Side-chain replacements in a minibinder for signal peptidase I

The target was signal peptidase I from Sphingomonas changnyeongensis, a member of the enzyme family that removes signal peptides from exported proteins. The site comprised several strands with neighboring loops and helices.

Target sequence, possibly a single domain: MALAVVAVRSLVAAPYAIPSPSMMPALLPGDYMIATRYPYGWSWFSLPGGAALGERAFGGGRLAGRLPERGDVIVFRSPADPARDLVKRVIGLPGDRIALSGGRLALNGVPVPQTRLPDLSVPVGAGRDCPQLRRRIVGGVLVCAYIRHRETLPGGRRHDVIALDLSADGAWTVPPGHVFVMGDNRDQSRDSRTPAIGPVAVARITGRAERVLMSFRAPGDWRSPASWRNAVRWERIGQQP

Starting binder, 68 residues: MKKKDKDKFFDFLFDILNALLFFFFRYVHNKAKNYKYDGITKLSDGEIIFFFFLIFLFYIFLKEKKKR

Structure prediction before any mutation:
């Protein structure tokens, strides 16, 4: 039993809890998602304890390797903290030029199309920063109003992004053997724009996020049975990030 | 056996299952707080087994409740 579980979660698929806001609205805090291990092949990071061998083990190669596509949501071992797995969206592939100006993304000199959507309102909770200009009262609840857009990447892949109008400008070129990743929550994500993370070596990729398996609201009153029964976000089950 | 008593027992079991799901996911969420802003939490082997067991039971109870 245990040996089979270790083999499946290392080579086939594993569930993850999502505690962070960095991939909102695609992945919400309280989501539990399944990630597959095999779409990009396997590296030493795919094995239990393999992170100790580093990016350069076996030349950084992958067994049966394939690059991600732009728009894929990947799981990878953090370059900044070897104890952490991160989940982010692939924006750039090797050789791509990435530019961000005024919160607007450009890929290889071509602006990424954006469509404005209604703001995303999220209750202001413990551990969430919200600029004063973005705070609202909705139905007696203090919320943070995120600016929301839909981005269309080359190839037609679309995803929603949110922001708090705090993005710094920047430009990056993606090195060989690396991908450039960003969180969908653009102002609350540490990703390839963050120097400590940078472009992510392909060897560090351990999976692709596939679907939300289960999702729970943050309960307001854990002692209430009604809170227990209404905890599940049914509409989120089966969603692709 | 009375159908009314079976229905009440089924609802009681469903409430227990909902409570187990709620407290299990609260436990996992609280454990994950040390990854507060950018990490994701991989479940342990025991947590994976228990997670899928609870999801399986929940699916069965929902299917049975739909029939009723």

All structures and binding effects came from computation, not measurement. The starting binder had no reliably modelled binding position. Each mutant was made from, and compared with, the best design so far, called the incumbent. Replaced residues belong to the binder, and their contact partners to the target.

N34G removed a loop side chain with no assignable contacts. Predicted binding was essentially unchanged. The mutant still could not be placed on the target, and the starting design remained the incumbent.

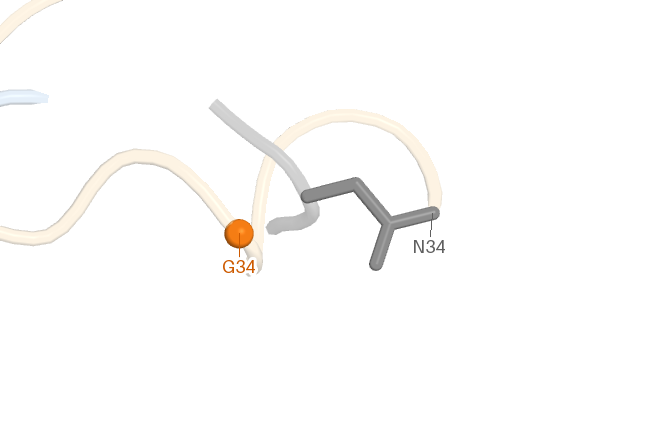
N34G, with no target residue near enough to draw; close-ups show old side chains in gray, new ones in orange and target residues in blue. The close-ups each come from a single predicted structure, whose polar contacts are dashed; the text counts only contacts that most of the models share.

A32S altered a first-helix alanine, also without a defined partner. The mutant was predicted to bind better and became the incumbent. The binder now had a defined position, with Ser32 against target Pro19, although this contact hardly explained why a hydroxyl helped.

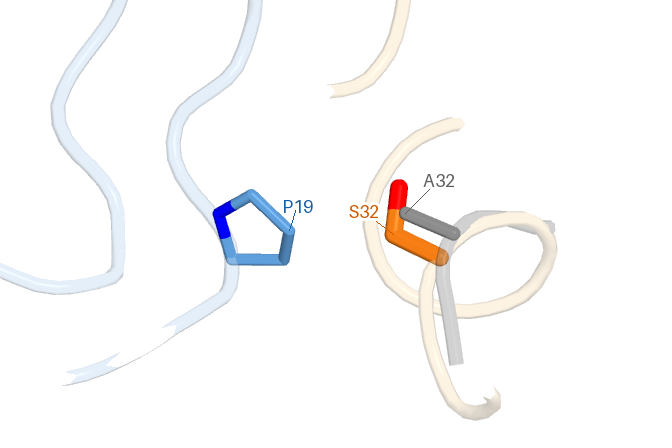
A32S beside target Pro19.

R26E, I40E and I55S were combined. Arg26 had touched target Trp222, and Ile55 had touched Met214. Ile40, in the loop, had nestled among Tyr16, Ile18, Val75, Asp85 and Val87, with a backbone hydrogen bond to Asp85. The mutant was predicted to bind far worse and was discarded. It could no longer be placed reliably. A carboxylate in the largely nonpolar pocket at position 40 was a plausible cause, though untested alone.

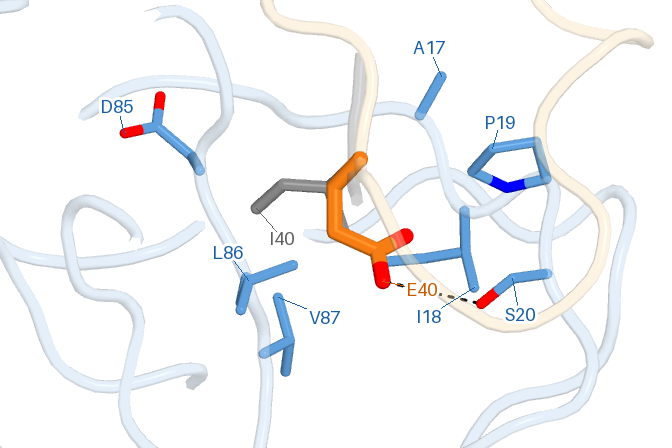
I40E near target Ile18, Asp85 and Val87.

I40V shortened that same isoleucine, while F52A removed a second-helix ring lying against target Pro15 and Leu213. The pair underperformed in silico and was dropped. The binding position again became uncertain. Both replacements removed nonpolar bulk, so either could have left the interface underfilled.

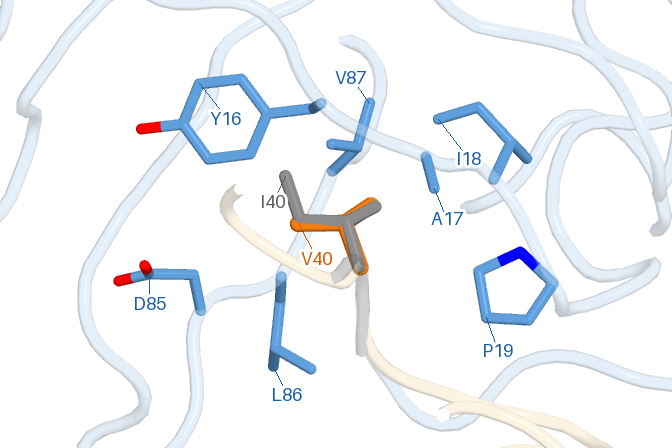
I40V near target Tyr16, Ile18 and Val87.

R26L and H29M replaced first-helix residues touching target Trp222 and Pro219, respectively. Affinity was expected to stay about the same, and the incumbent stood. Leu26 met Pro219, while Met29 reached Ile18, Pro19, Gly30 and Tyr32. Additional contacts thus brought no evident benefit.

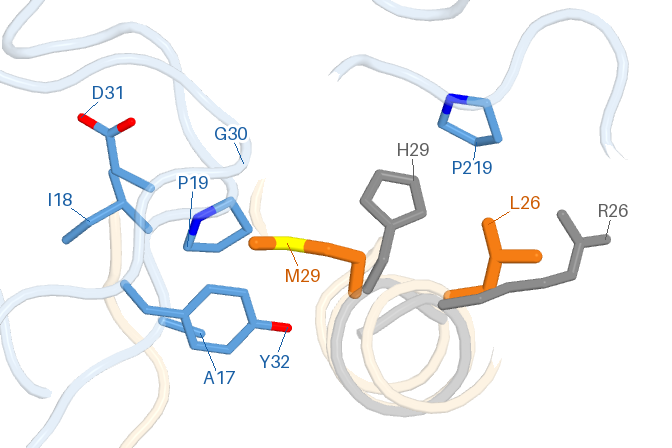
H29M and R26L with target Pro19, Tyr32 and Pro219.

F23S and F51Y came next. Phe23 had only grazed target Trp222, whereas Phe51 had rested against Pro15, Tyr32 and Leu213. Together they were expected to reduce affinity sharply and were rejected. No dependable complex emerged. The Tyr51 hydroxyl may have fitted poorly in a nonpolar patch, but Ser23 could also have contributed.

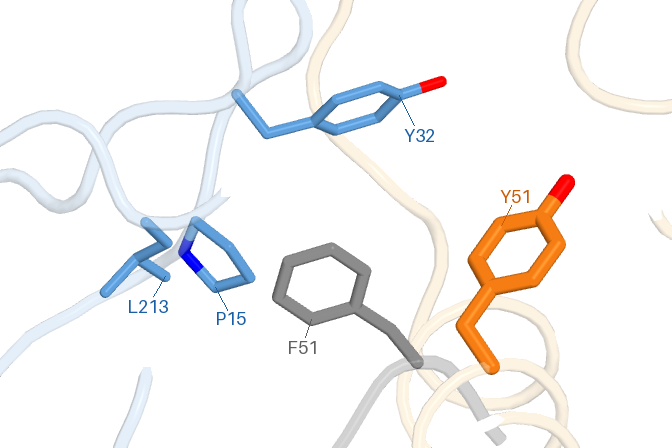
F51Y among target Pro15, Tyr32 and Leu213.

Y35N replaced a loop tyrosine that leaned on target Pro19 and Arg84. This replacement was expected to enhance affinity and was kept. Asn35 hydrogen-bonded to Arg84, and binder Asp38 gained a hydrogen bond to target Ser22. The smaller amide may have helped the loop settle in this background.

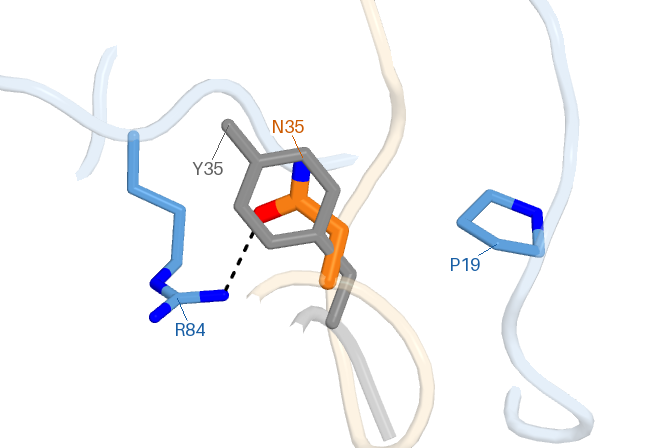
Y35N beside target Pro19 and Arg84.

V28M and I55R changed residues in contact with target Tyr32 and Met214, respectively. The mutant outperformed the incumbent in silico and succeeded it. Met28 stayed on Tyr32, while Arg55 lay against Leu213 and hydrogen-bonded to its backbone. Binder Leu43 gained contact with target Tyr16, although binder Lys42 approached the like-charged target Arg9. The longer side chains may have fitted better, but their contributions were not separated.

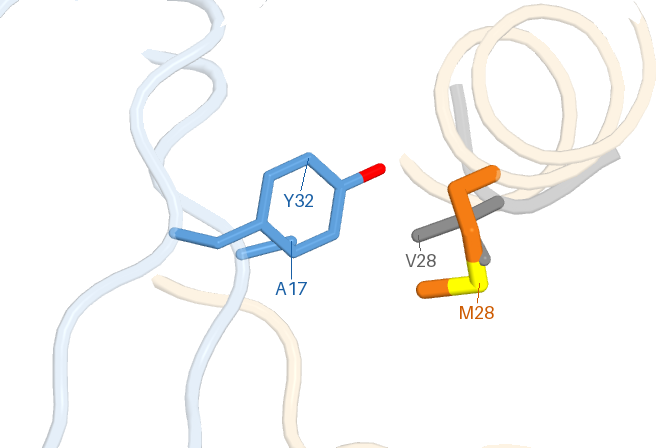
V28M with target Ala17 and Tyr32.

F25A, H29D and I48T were introduced together. Phe25 had spanned target Gly30, Tyr32 and Phe216 through Pro219; His29 had touched Pro219; and Ile48 had contacted Arg9 and Pro15. Predicted binding improved, and all three were carried forward. Ala25 retained only Phe216, Asp29 stayed on Pro219, and Thr48 added a hydrogen bond to Arg9. The backbones of binder Gly39 and Leu43 gained hydrogen bonds to target Ser20 and Arg9, respectively. Less bulk and a polar partner for Arg9 may together have seated the binder more closely.

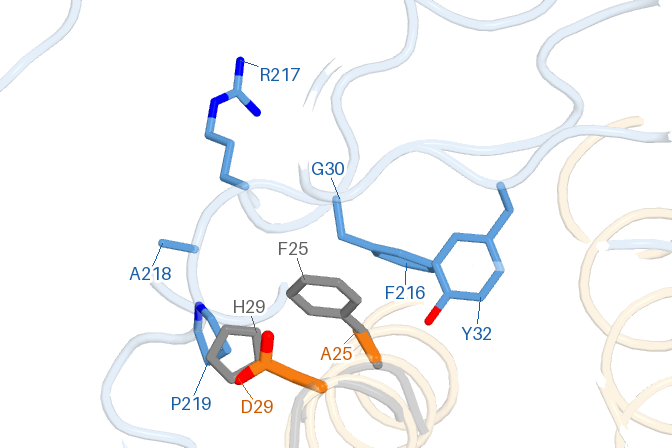
F25A and H29D near target Tyr32, Phe216 and Pro219.

F22L replaced a first-helix ring surrounded by target Gly220, Trp222, Ser227, Trp228 and Ala231. Little changed in silico, so it was not adopted. Leu22 still reached Trp222, Trp228 and Ala231, suggesting that this pocket did not require an aromatic group.

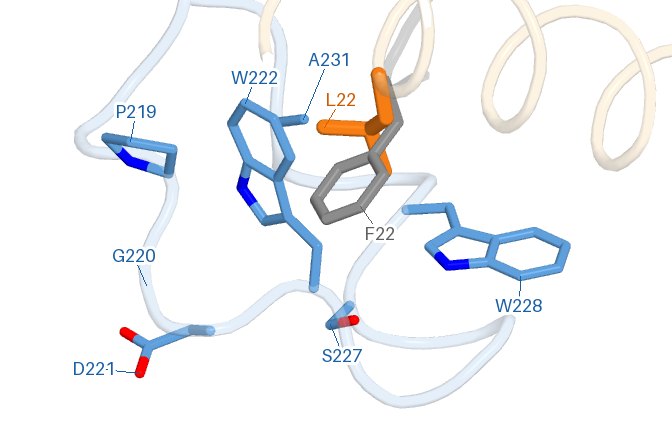
F22L among target Trp222, Trp228 and Ala231.

A19L, N34P and R55I formed another mutant. Ala19 had touched target Trp228, the Asn34 backbone had bonded to Arg84, and Arg55 had contacted Met214 and bonded to the Leu213 backbone. It was predicted to bind about as well as the incumbent, which stayed. Leu19 and Pro34 preserved those interactions, and Ile55 lay against Leu213 and Met214. The arginine's hydrogen bond therefore seemed dispensable in this combination.

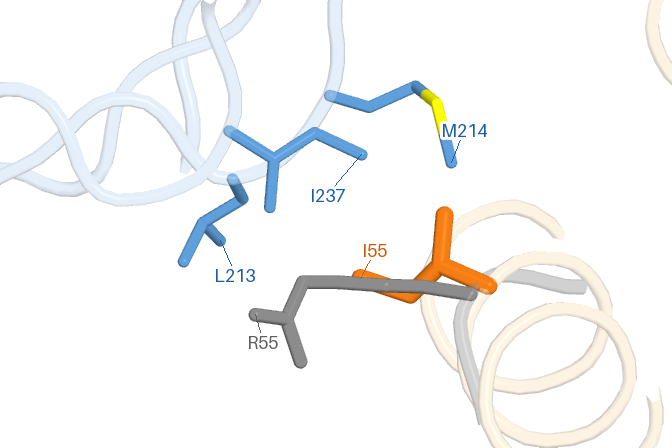
R55I near target Leu213, Met214 and Ile237.

F22L, at the pocket lined by target Trp222 and Trp228, was paired with F58L, where the second-helix phenylalanine had touched Met214, Val232 and Ile237. The pair was expected to leave affinity much as it was and was set aside. Leu22 contacted Trp228 and Ala231, Leu58 shifted to Trp234, and binder Arg55 lost its packing. This nonpolar surface apparently accepted more than one arrangement.

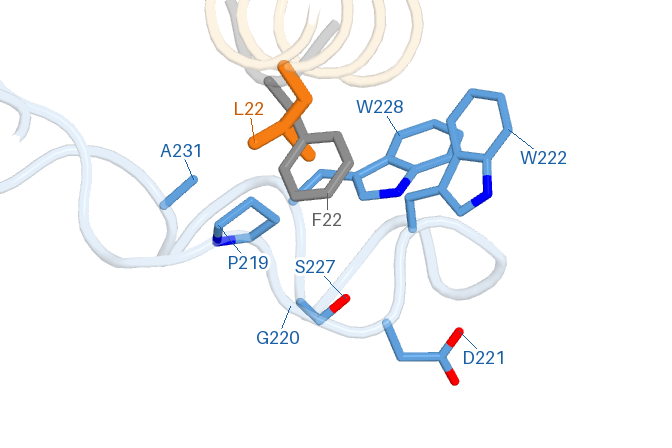
F22L beside target Trp222, Trp228 and Ala231.

A19L, N35Y and S44D replaced the alanine on target Trp228, the asparagine bonded to Arg84, and a loop serine at the fringe of Arg9. The mutant matched the incumbent in silico without displacing it. Leu19 stayed on Trp228, Tyr35 returned to Pro19 and Arg84, and Asp44 remained marginal to Arg9. The earlier advantage of Asn35 may have depended on context, or its loss was offset here.

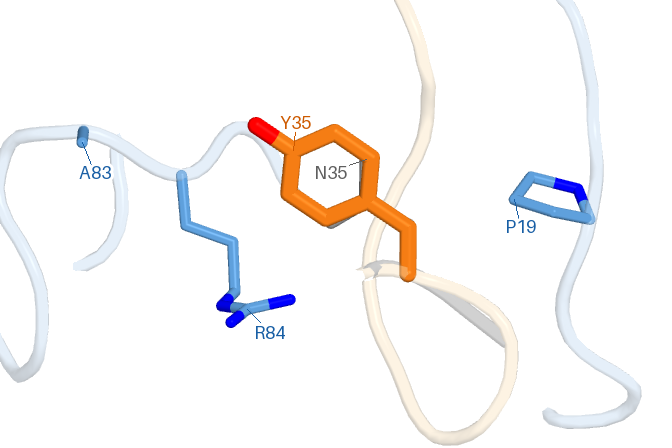
N35Y near target Pro19, Ala83 and Arg84.

N18M, D29Y, N35Q and L43S were made at once. Asn18 had touched target Trp228 and Arg229, Asp29 had touched Pro219, and Asn35 had bonded to Arg84. Leu43 had lain against Pro15, Tyr16, Ala17 and Tyr32, its backbone bonded to Arg9 and Pro15. A large drop in affinity was predicted, and the mutant was abandoned. Its position on the target was unresolved. Losing the well-enclosed leucine was a likely contributor, though the other replacements could not be excluded.

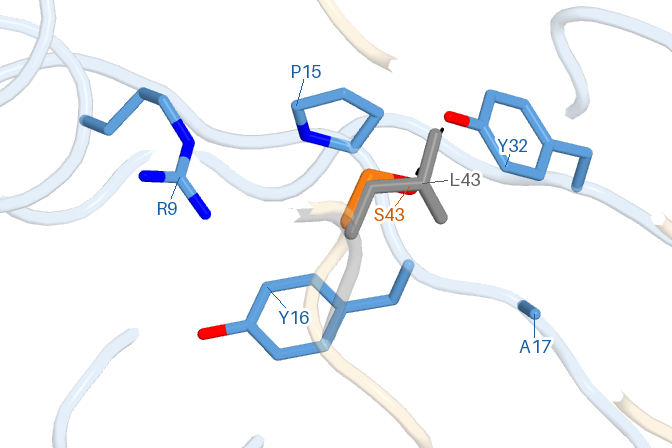
L43S among target Arg9, Pro15, Tyr16 and Tyr32.

I49Y enlarged a second-helix residue touching target Val5. Predicted binding held level, and the incumbent was retained. Tyr49 found no consistent partner, implying that the Val5 contact mattered little.

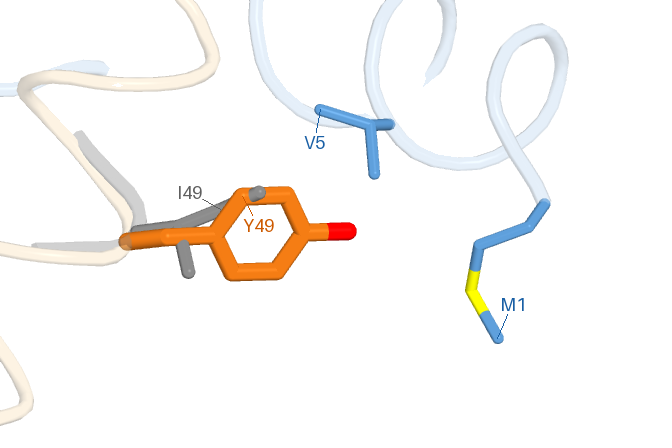
I49Y near target Met1 and Val5.

I16M, N18I, A19L and F22L all lay in the first helix. Ile16 had lacked a steady partner, Asn18 had touched target Trp228 and Arg229, Ala19 had touched Trp228, and Phe22 had filled the pocket by Trp222. This mutant was predicted to bind better and became the incumbent. All four new side chains contacted Trp228, with Ile18 also reaching Trp234 and Leu22 reaching Phe216. Binder Phe14 and Asp15 gained contacts with target Trp234 and Pro225, respectively. Because A19L and F22L had brought no gain in earlier mutants, the benefit probably involved positions 16 or 18, or joint packing around the tryptophans.

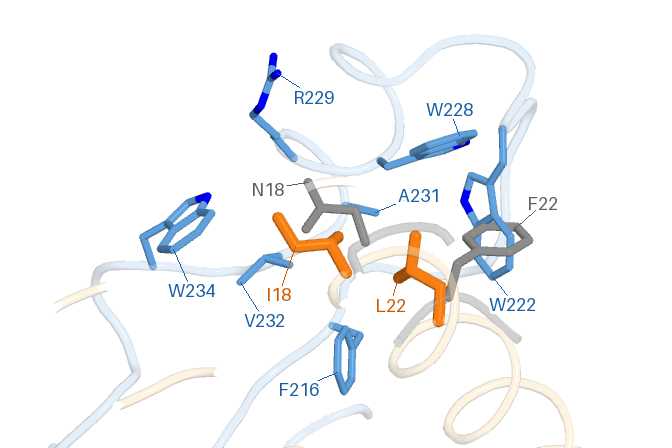
F22L and N18I with target Phe216, Trp222, Trp228 and Trp234.

F23I changed a first-helix residue that by then had no steady contact. No appreciable difference in affinity was predicted, and it was not kept. Ile23 only brushed target Trp222, consistent with a peripheral position.

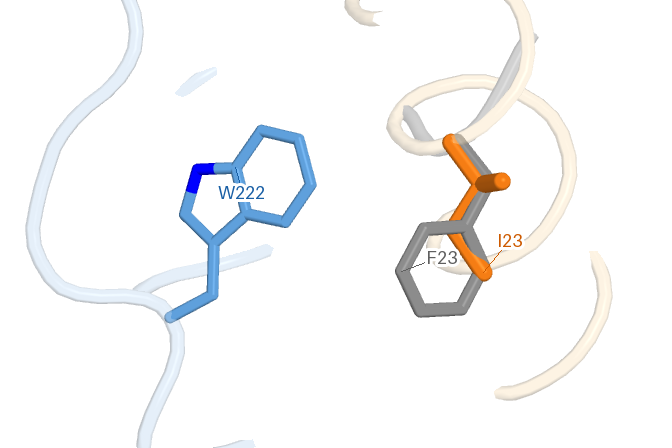
F23I near target Trp222.

D15W replaced an aspartate that touched target Pro225 and Trp228 and formed a salt bridge with Arg229. The mutant was predicted to bind worse, leaving the incumbent in place. Trp15 lay against Trp228 and Arg229 but could not supply the charge pairing. Binder Met16 also lost target Trp228, and binder Ile18 lost Trp234, so the bulky ring probably disturbed neighboring packing too.

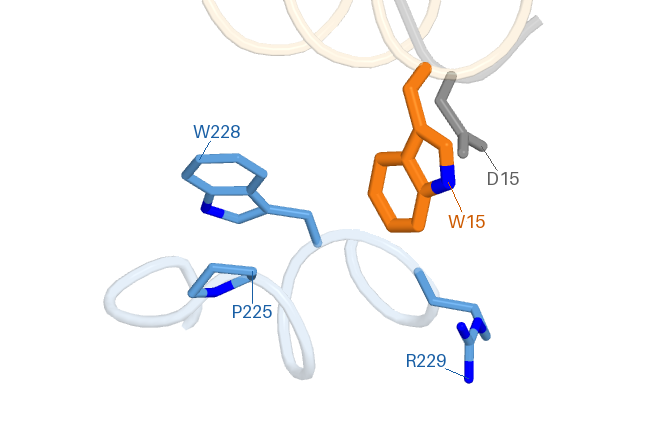
D15W beside target Pro225, Trp228 and Arg229.

The best design overall carried I16M, N18I, A19L, F22L, F25A, V28M, H29D, A32S, Y35N, I48T and I55R. It had a confidently modelled interface and was predicted to bind far better than the start.

Final binder: MKKKDKDKFFDFLFDMLILLLLFFARYMDNKSKNNKYDGITKLSDGETIFFFFLRFLFYIFLKEKKKR

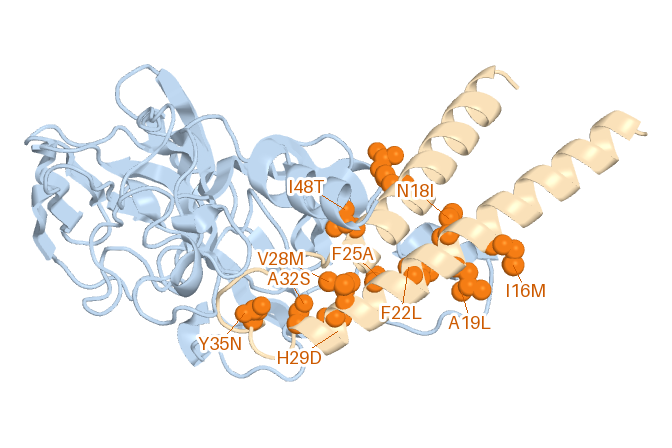
The final complex, with the target pale blue, the binder pale orange and side chains differing from the start shown as orange spheres.

Overall, the predictions favored a binder loop with backbone hydrogen bonds to target Pro15, Ala17 and Asp85, and full-sized nonpolar side chains at binder positions 40 and 43. On the first helix, they favored nonpolar residues at 16, 18, 19 and 22 around target Trp228, with Asp15 opposite Arg229. On the second, they favored keeping Phe51 and Phe52 against target Pro15 and Leu213. Small residues at binder positions 25 and 32 and polar partners for target Arg9 and Arg84, at 48 and 35, accompanied predicted gains, although tyrosine at 35 was also tolerated. Position 55 accepted arginine or isoleucine, while 23 and 49 seemed peripheral. The predictions disfavored tryptophan at 15 and, with less certainty because they came in combinations, smaller or more polar side chains at 40, 43, 51 and 52.